The binder covered a patch of bacterial 2,3-bisphosphoglycerate-dependent phosphoglycerate mutase built mainly from loops, with contributions from helices and a strand. Charged side chains lay there among aromatic rings and small nonpolar groups. All structures and outcomes here were computed, and none was confirmed by experiment.

Target sequence: MTAAGAARRLLVMRHAKSDWYSGPGSDFDRPLAKRGERDAPRMGRWLREQGLIPDRVVSSPAVRARQTCCLVCESLAIKKGQIHWEPEIYAAEVTALLNVLARCPEKTQRVLLIGHNPGLEDLVAYLAADTGGLAGRGKLMPTGAVVGIRLPDSWAGLRPGCGHIESHRVPKELSAD

Starting minibinder, 67 residues: SRADRMEEVIRQARADGKISEEQFNTAMRLLDDVRRAAEGGLSQAAFMRAYDRLIPAMPPESFDDVY

Computed backbone of the complex, before any changes:
């Protein structure tokens, strides 16, 4: 298979801080906490400032991920109608996440994937050739974290260790508004 | 796996004295339901319902780093 185009890029993002205190309800419906509502736009602005503008946004429809995605996309000037809601990302393991990525059109250059741990941390560990400085359970992807991975030229053929981490940013590393 | 990560949380909470023996036993029984749903080939909905019973059996934010 040819490497005819520019390398693909994946932005892996965990939903922002969620609210554990709203009382009884399903996990699917658990919303962002106020901190998460502040952090998500900040992460989106950081992506914009870095020029990390996705041409495809794929997100879990769970409420905390949906809210994160909408706030990030607002900061990126990406319309809500352009978001791809993928139910299988919710509570996904690596295989399901890889299947979601494999369905991206091959001409897609930069995907923003918004989801949940542990699947997202496992996905980063699966794809990245080098996780040395970022190794660590939970701490790799605290809520709101973004990991950028440079990948080879095919979404359908992602293999273990095929990518290289280019960036890692968490909300607490950004200045307050 | 998600269930393995959740077990680690439950066992650490017990070791740290954050939950009683009764709470620990209840959470571990509910975790068994989660594992059974996952390993038994049950629907995603059945799996999520088992999660929804387990999560409130632990103090708030217990699974914040997992899920």
């Amino acid at each position: 298979m040819t490497a005819a185009g520019a390398a693909r890029r994946l932005l892996v993002m965990r939903h922002a801080k969620s609210d554990w205190y709203s009382g009884p309800g399903s996990d699917f419906d658990r919303p962002l906490a106020k901190r998460g509502e502040r952090d998500a736009p900040r992460m989106g602005r950081w992506l914009r400032e870095q020029g990390l503008i996705p041409d495809r946004v794929v997100s879990s429809p769970a409420v905390r991920a949906r809210q994160t995605c909408c706030l990030v996309c607002e900061s990126l000037a990406i319309k809500k109608g352009q978001i791809h809601w993928e139910p299988e990302i919710y509570a996904a393991e690596v295989t399901a996440l890889l299947n979601v990525l494999a369905r991206c059109p091959e001409k897609t250059q930069r995907v923003l994937l918004i989801g949940h741990n542990p699947g997202l941390e496992d996905l980063v560990a699966y794809l990245a050739a080098d996780t040395g400085g970022l190794a660590g359970r939970g701490k790799l992807m605290p809520t709101g974290a973004v990991v950028g991975i440079r990948l080879p030229d095919s979404w359908a053929g992602l293999r273990p260790g095929c990518g290289h981490i280019e960036s890692h940013r968490v909300p607490k590393e950004l200045s307050a508004d | 796996s998600r269930a393995d990560r959740m077990e680690e949380v439950i066992r650490q909470a017990r070791a740290d004295g954050k939950i009683s023996e009764e709470q620990f036993n209840t959470a571990m029984r509910l975790l068994d339901d989660v594992r059974r749903a996952a390993e038994g080939g049950l629907s995603q909905a059945a799996f999520m319902r088992a999660y929804d019973r387990l999560i409130p059996a632990m103090p708030p934010e217990s699974f914040d780093d997992v899920y």

The binder met this surface with its first helix, third helix and C-terminal loop. Each candidate was made from, and compared with, the best design so far, called the template.

## Candidate 1: Gln44Met

Gln44Met had no appreciable effect on predicted complex formation. Gln44, in the binder's third helix, had hydrogen-bonded to the backbone of target Tyr90, which methionine only grazed. Binder Met48 gained contact with target Phe28, while binder Arg2 lost its salt bridge to target Glu93. These changes may have offset one another, and the template was kept.

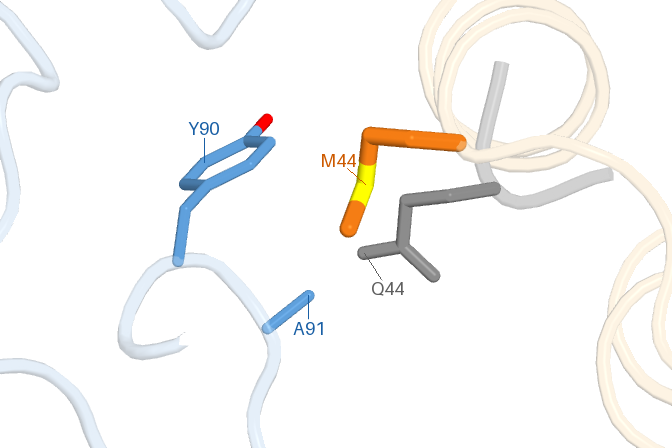
Gln44Met beside target Tyr90 and Ala91, with the old side chain gray, the new one orange and target residues blue. These views use one predicted model apiece and draw its polar contacts as dashes; the text goes by what most predictions agree on, which may be fewer bonds.

## Candidate 2: Asp52Lys and Tyr67Leu

The predicted outcome of Asp52Lys with Tyr67Leu was a loss of binding. In the template's third helix, Asp52 lay against target Ser26 and hydrogen-bonded to the backbone of target Asp27. The binder's terminal Tyr67 rested on target Asp27 and Ala91, its backbone bonded to target Arg14. The variant could not be placed reliably, and this pair alone could not assign the blame.

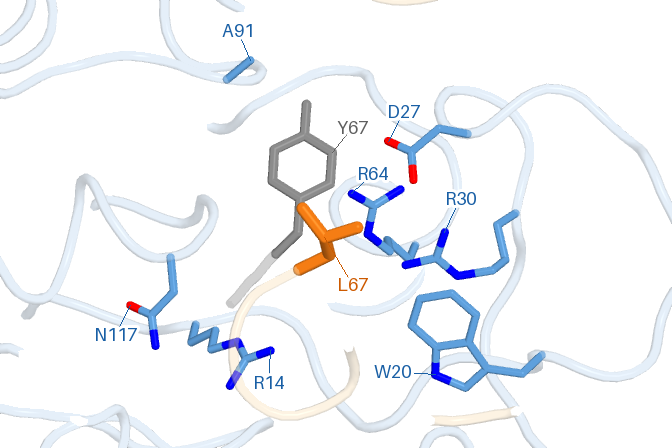
Tyr67Leu near target Arg14, Asp27 and Ala91.

## Candidate 3: Tyr67Asp

In this binder, Tyr67Asp reduced predicted binding. No dependable complex emerged, but the mutation removed a ring from the target surface and plausibly brought a repelling charge close to target Asp27.

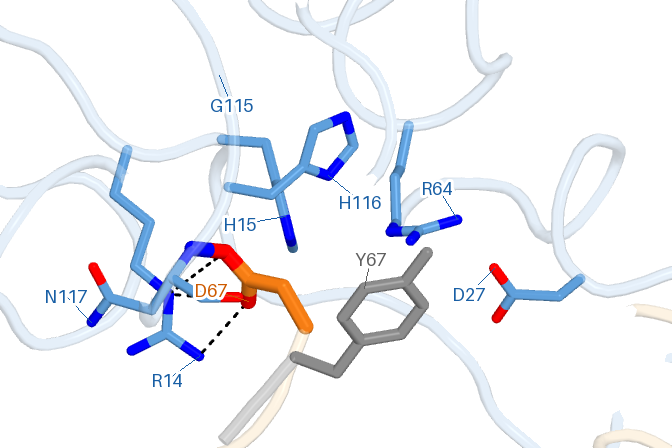
Tyr67Asp near target Arg14, His15 and Asp27.

## Candidate 4: Glu61Asp

In silico, the Glu61Asp variant's affinity declined relative to the template. Glu61, in the binder's loop, had formed a salt bridge with target Lys17, lain against target Trp20 and Tyr21, and hydrogen-bonded to the latter. The new arrangement was uncertain. Aspartate keeps the charge but is one methylene shorter, which suggested that reach mattered.

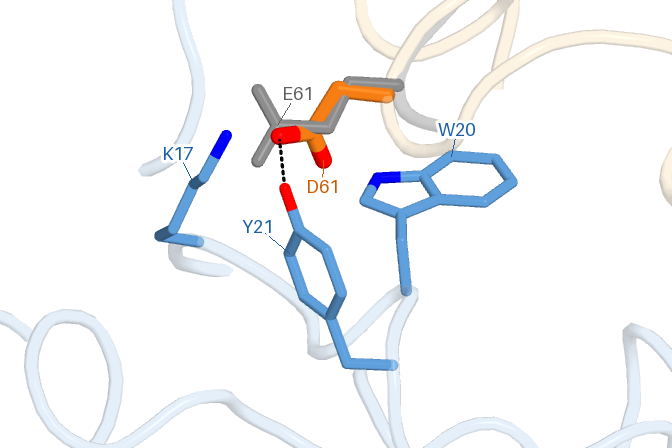
Glu61Asp beside target Lys17, Trp20 and Tyr21.

## Candidate 5: Arg2Met and Asp52Tyr

With Arg2Met and Asp52Tyr, modelled affinity appeared lower than the template's. Arg2, in the binder's first helix, had touched target Ala91, Glu93 and Pro118, bonding to the alanine's backbone and pairing with the glutamate. Methionine can supply neither polar interaction, and tyrosine may have crowded target Ser26. The variant's position was unresolved, and the two effects could not be separated.

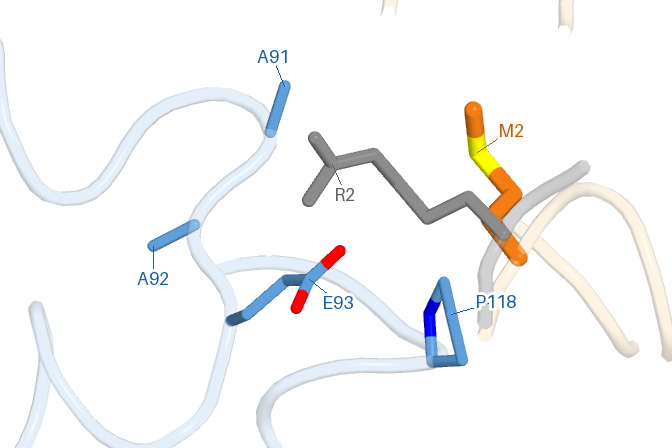
Arg2Met near target Ala91, Glu93 and Pro118.

## Candidate 6: Asp52Asn and Glu61Arg

For Asp52Asn with Glu61Arg, the predicted consequence for complex formation was a large loss. No trustworthy geometry was obtained. Asparagine retains aspartate's size, whereas arginine would face target Lys17 with a like charge, making the reversal the likelier, though unproven, cause.

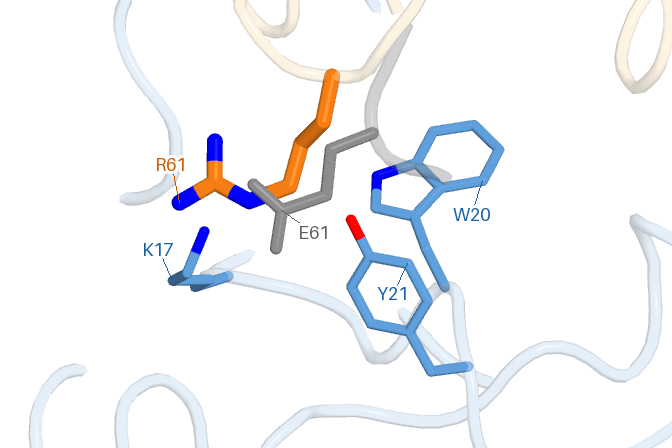
Glu61Arg beside target Lys17, Trp20 and Tyr21.

## Candidate 7: Glu61Ile and Asp64Arg

The computed outcome of Glu61Ile with Asp64Arg was a severe loss of binding. Binder Asp64 had paired with target Lys17, packed against and hydrogen-bonded to target Trp20, and bonded through its backbone to target Arg14. The variant had no well-defined placement, probably because both acidic partners of that lysine were gone and a positive charge had arrived.

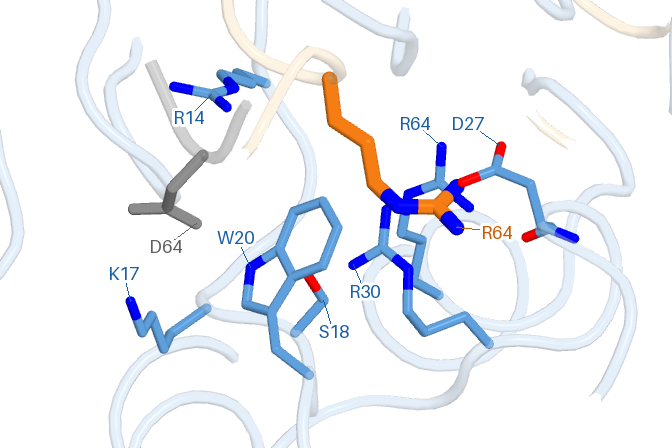
Asp64Arg, laid onto the template's pose, near target Arg14, Lys17 and Trp20.

## Candidate 8: Phe63Asp

Phe63Asp sharply reduced this binder's predicted binding. No reliable complex resulted, yet binder Phe63 had only brushed target Trp20, so direct contacts did not explain the loss. The ring may have helped to hold the binder's loop in shape.

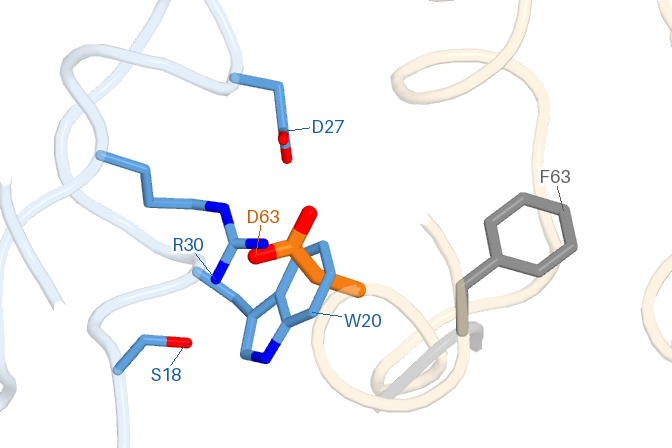
Phe63Asp, laid onto the template's pose, near target Trp20, Asp27 and Arg30.

## Candidate 9: Asp65Trp

In silico, the Asp65Trp variant's affinity was on par with the template's. Asp65, in the binder's loop, had skimmed target Arg14 and Asn117, whereas tryptophan settled against target Arg137. The salt bridge from binder Arg2 to target Glu93 was lost. The position seemed not to require an acid, but the mutation was not kept.

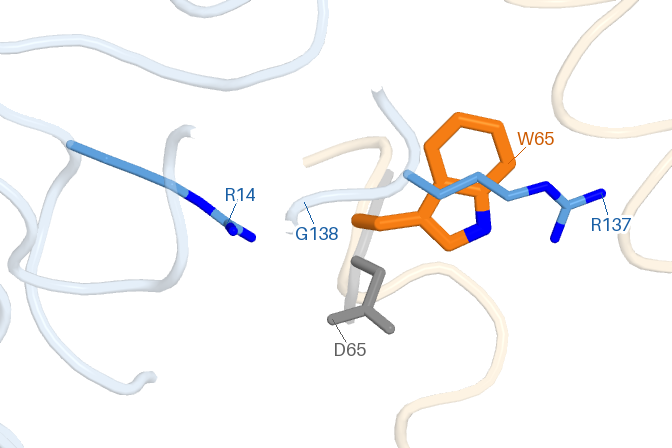
Asp65Trp near target Arg14, Arg137 and Gly138.

## Candidate 10: Tyr67Leu

With Tyr67Leu alone, predicted affinity appeared far higher than the template's. Leucine gave up the ring's contacts with target Asp27 and Ala91, but its backbone now hydrogen-bonded to target His15 as well as Arg14. Binder Phe47 and Met48 gained packing against target Ala91 and Phe28, respectively, although binder Gln44 lost its bond to target Tyr90.

The smaller nonpolar side chain probably let both the terminus and the third helix seat better. The result also pointed to Asp52Lys as the liability in candidate 2. This variant became the template.

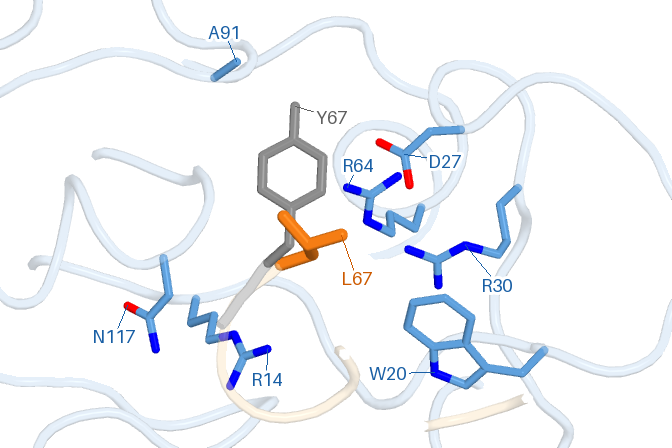
Tyr67Leu among target Arg14, Trp20, Asp27 and Ala91.

## Candidate 11: Glu61Phe and Asp64Met

Glu61Phe with Asp64Met brought a large loss in predicted complex formation. The binder could not be positioned with confidence. Although nonpolar groups can suit aromatic neighbours such as target Trp20, they apparently could not replace the salt bridges to target Lys17.

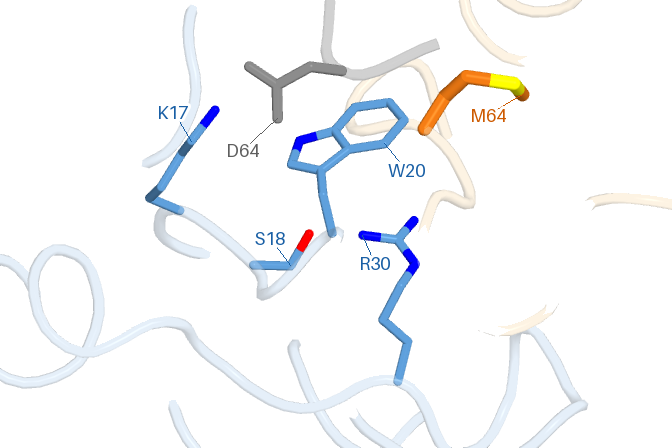
Asp64Met near target Lys17, Ser18 and Trp20.

## Candidate 12: Phe47Leu

The predicted outcome of Phe47Leu was no real change in binding. Leucine did not maintain the ring's contact with target Ala91, but binder Tyr51 shifted there from target Asp27, which binder Leu67 then touched. Binder Arg2 traded its salt bridge for a hydrogen bond to the backbone of target Asn117. Neighbours thus seemed to compensate, and the template stood.

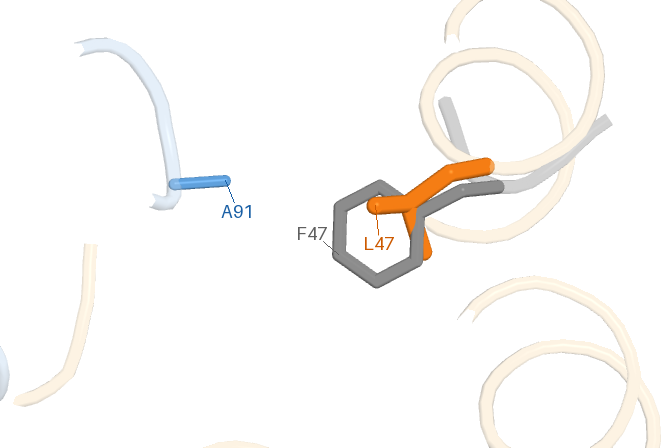
Phe47Leu beside target Ala91.

## Candidate 13: Arg5Leu

In this binder, Arg5Leu left predicted binding essentially unaltered. The first-helix position kept its contact with target Pro118 and exchanged a salt bridge to target Glu121 for packing against target Arg137. The trade appeared even, and arginine was retained.

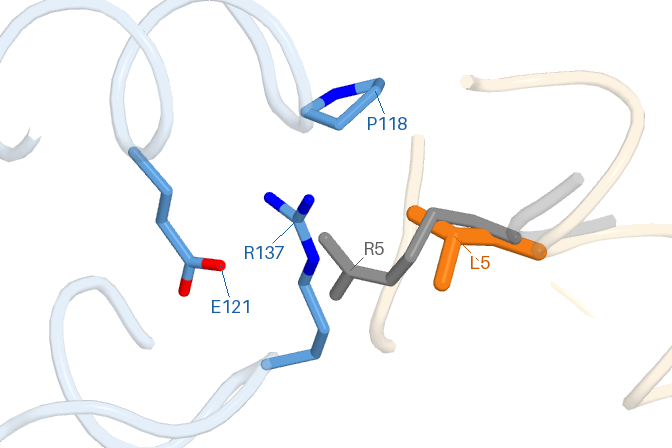
Arg5Leu near target Pro118, Glu121 and Arg137.

## Candidate 14: Asp65Gly and Leu67Lys

In silico, Asp65Gly with Leu67Lys sent affinity far below the template's. The new contacts could not be established. Binder Asp65 had made only glancing contacts, but glycine may have loosened the loop, while lysine placed a positive charge near target Arg14. Either could have contributed.

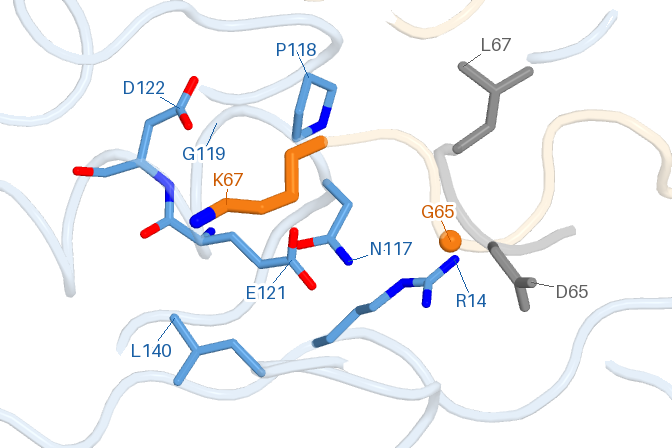
Leu67Lys and Asp65Gly, laid onto the template's pose, near target Arg14, Asn117 and Glu121.

## Candidate 15: Arg2Ile and Tyr51Lys

With Arg2Ile and Tyr51Lys, computed affinity appeared higher than the template's. Isoleucine kept the packing against target Ala91 and Pro118 without arginine's polar bonds. In the binder's third helix, Tyr51 had simply rested on target Asp27 and Tyr90; lysine stayed against the aspartate, formed a salt bridge with it and hydrogen-bonded to the tyrosine. Binder Glu61 lost its hydrogen bond to target Tyr21.

The new charge pair was a plausible source of the gain, but neither mutation was tested alone. Both passed into the template.

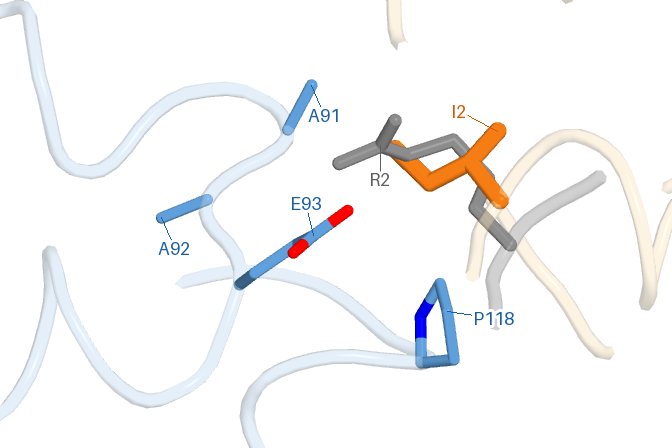
Arg2Ile near target Ala91, Glu93 and Pro118.

## Candidate 16: Leu67Trp

For Leu67Trp, the predicted consequence for complex formation was a large loss. Tryptophan hydrogen-bonded to target Asp27 and lay against it and target Ala91 and Pro118. However, leucine's backbone bonds to target Arg14 and His15 disappeared, as did its contact with target Trp20. Binder Ile2 and Phe47 left target Ala91, and binder Met48 left target Phe28. The bulky ring probably wedged the helices away, and the mutation was dropped.

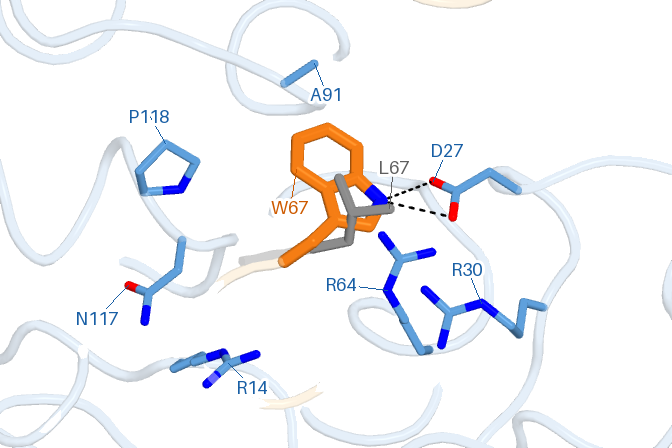
Leu67Trp among target Arg14, Asp27, Ala91 and Pro118.

## The resulting design

Candidate 15 ranked best overall, carrying Arg2Ile, Tyr51Lys and Tyr67Leu. Its interface was modelled with confidence, and its predicted binding was far better than that of the start.

Final sequence: SIADRMEEVIRQARADGKISEEQFNTAMRLLDDVRRAAEGGLSQAAFMRAKDRLIPAMPPESFDDVL

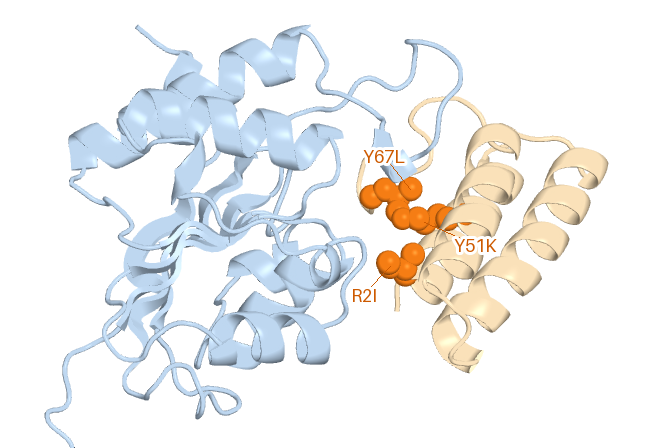
The final complex, with the target pale blue, the binder pale orange and the side chains from Arg2Ile, Tyr51Lys and Tyr67Leu as orange spheres.

The predictions favored a binder loop with Glu61 and Asp64 facing target Lys17 and Trp20, Phe63 preserved, and a medium-sized nonpolar residue at position 67, whose backbone could reach target Arg14 and His15. In the binder's helices, they favored keeping Asp52 and combining Lys51, opposite target Asp27, with Ile2, against target Ala91 and Pro118. Binder positions 5, 44, 47 and 65 each tolerated the one substitution tried.

They disfavored shortening binder Glu61, replacing it together with Asp64, putting aspartate at 63 or lysine at 52, and ending the chain with an aromatic or acidic residue. A terminal lysine was also suspect, though it was never tested alone.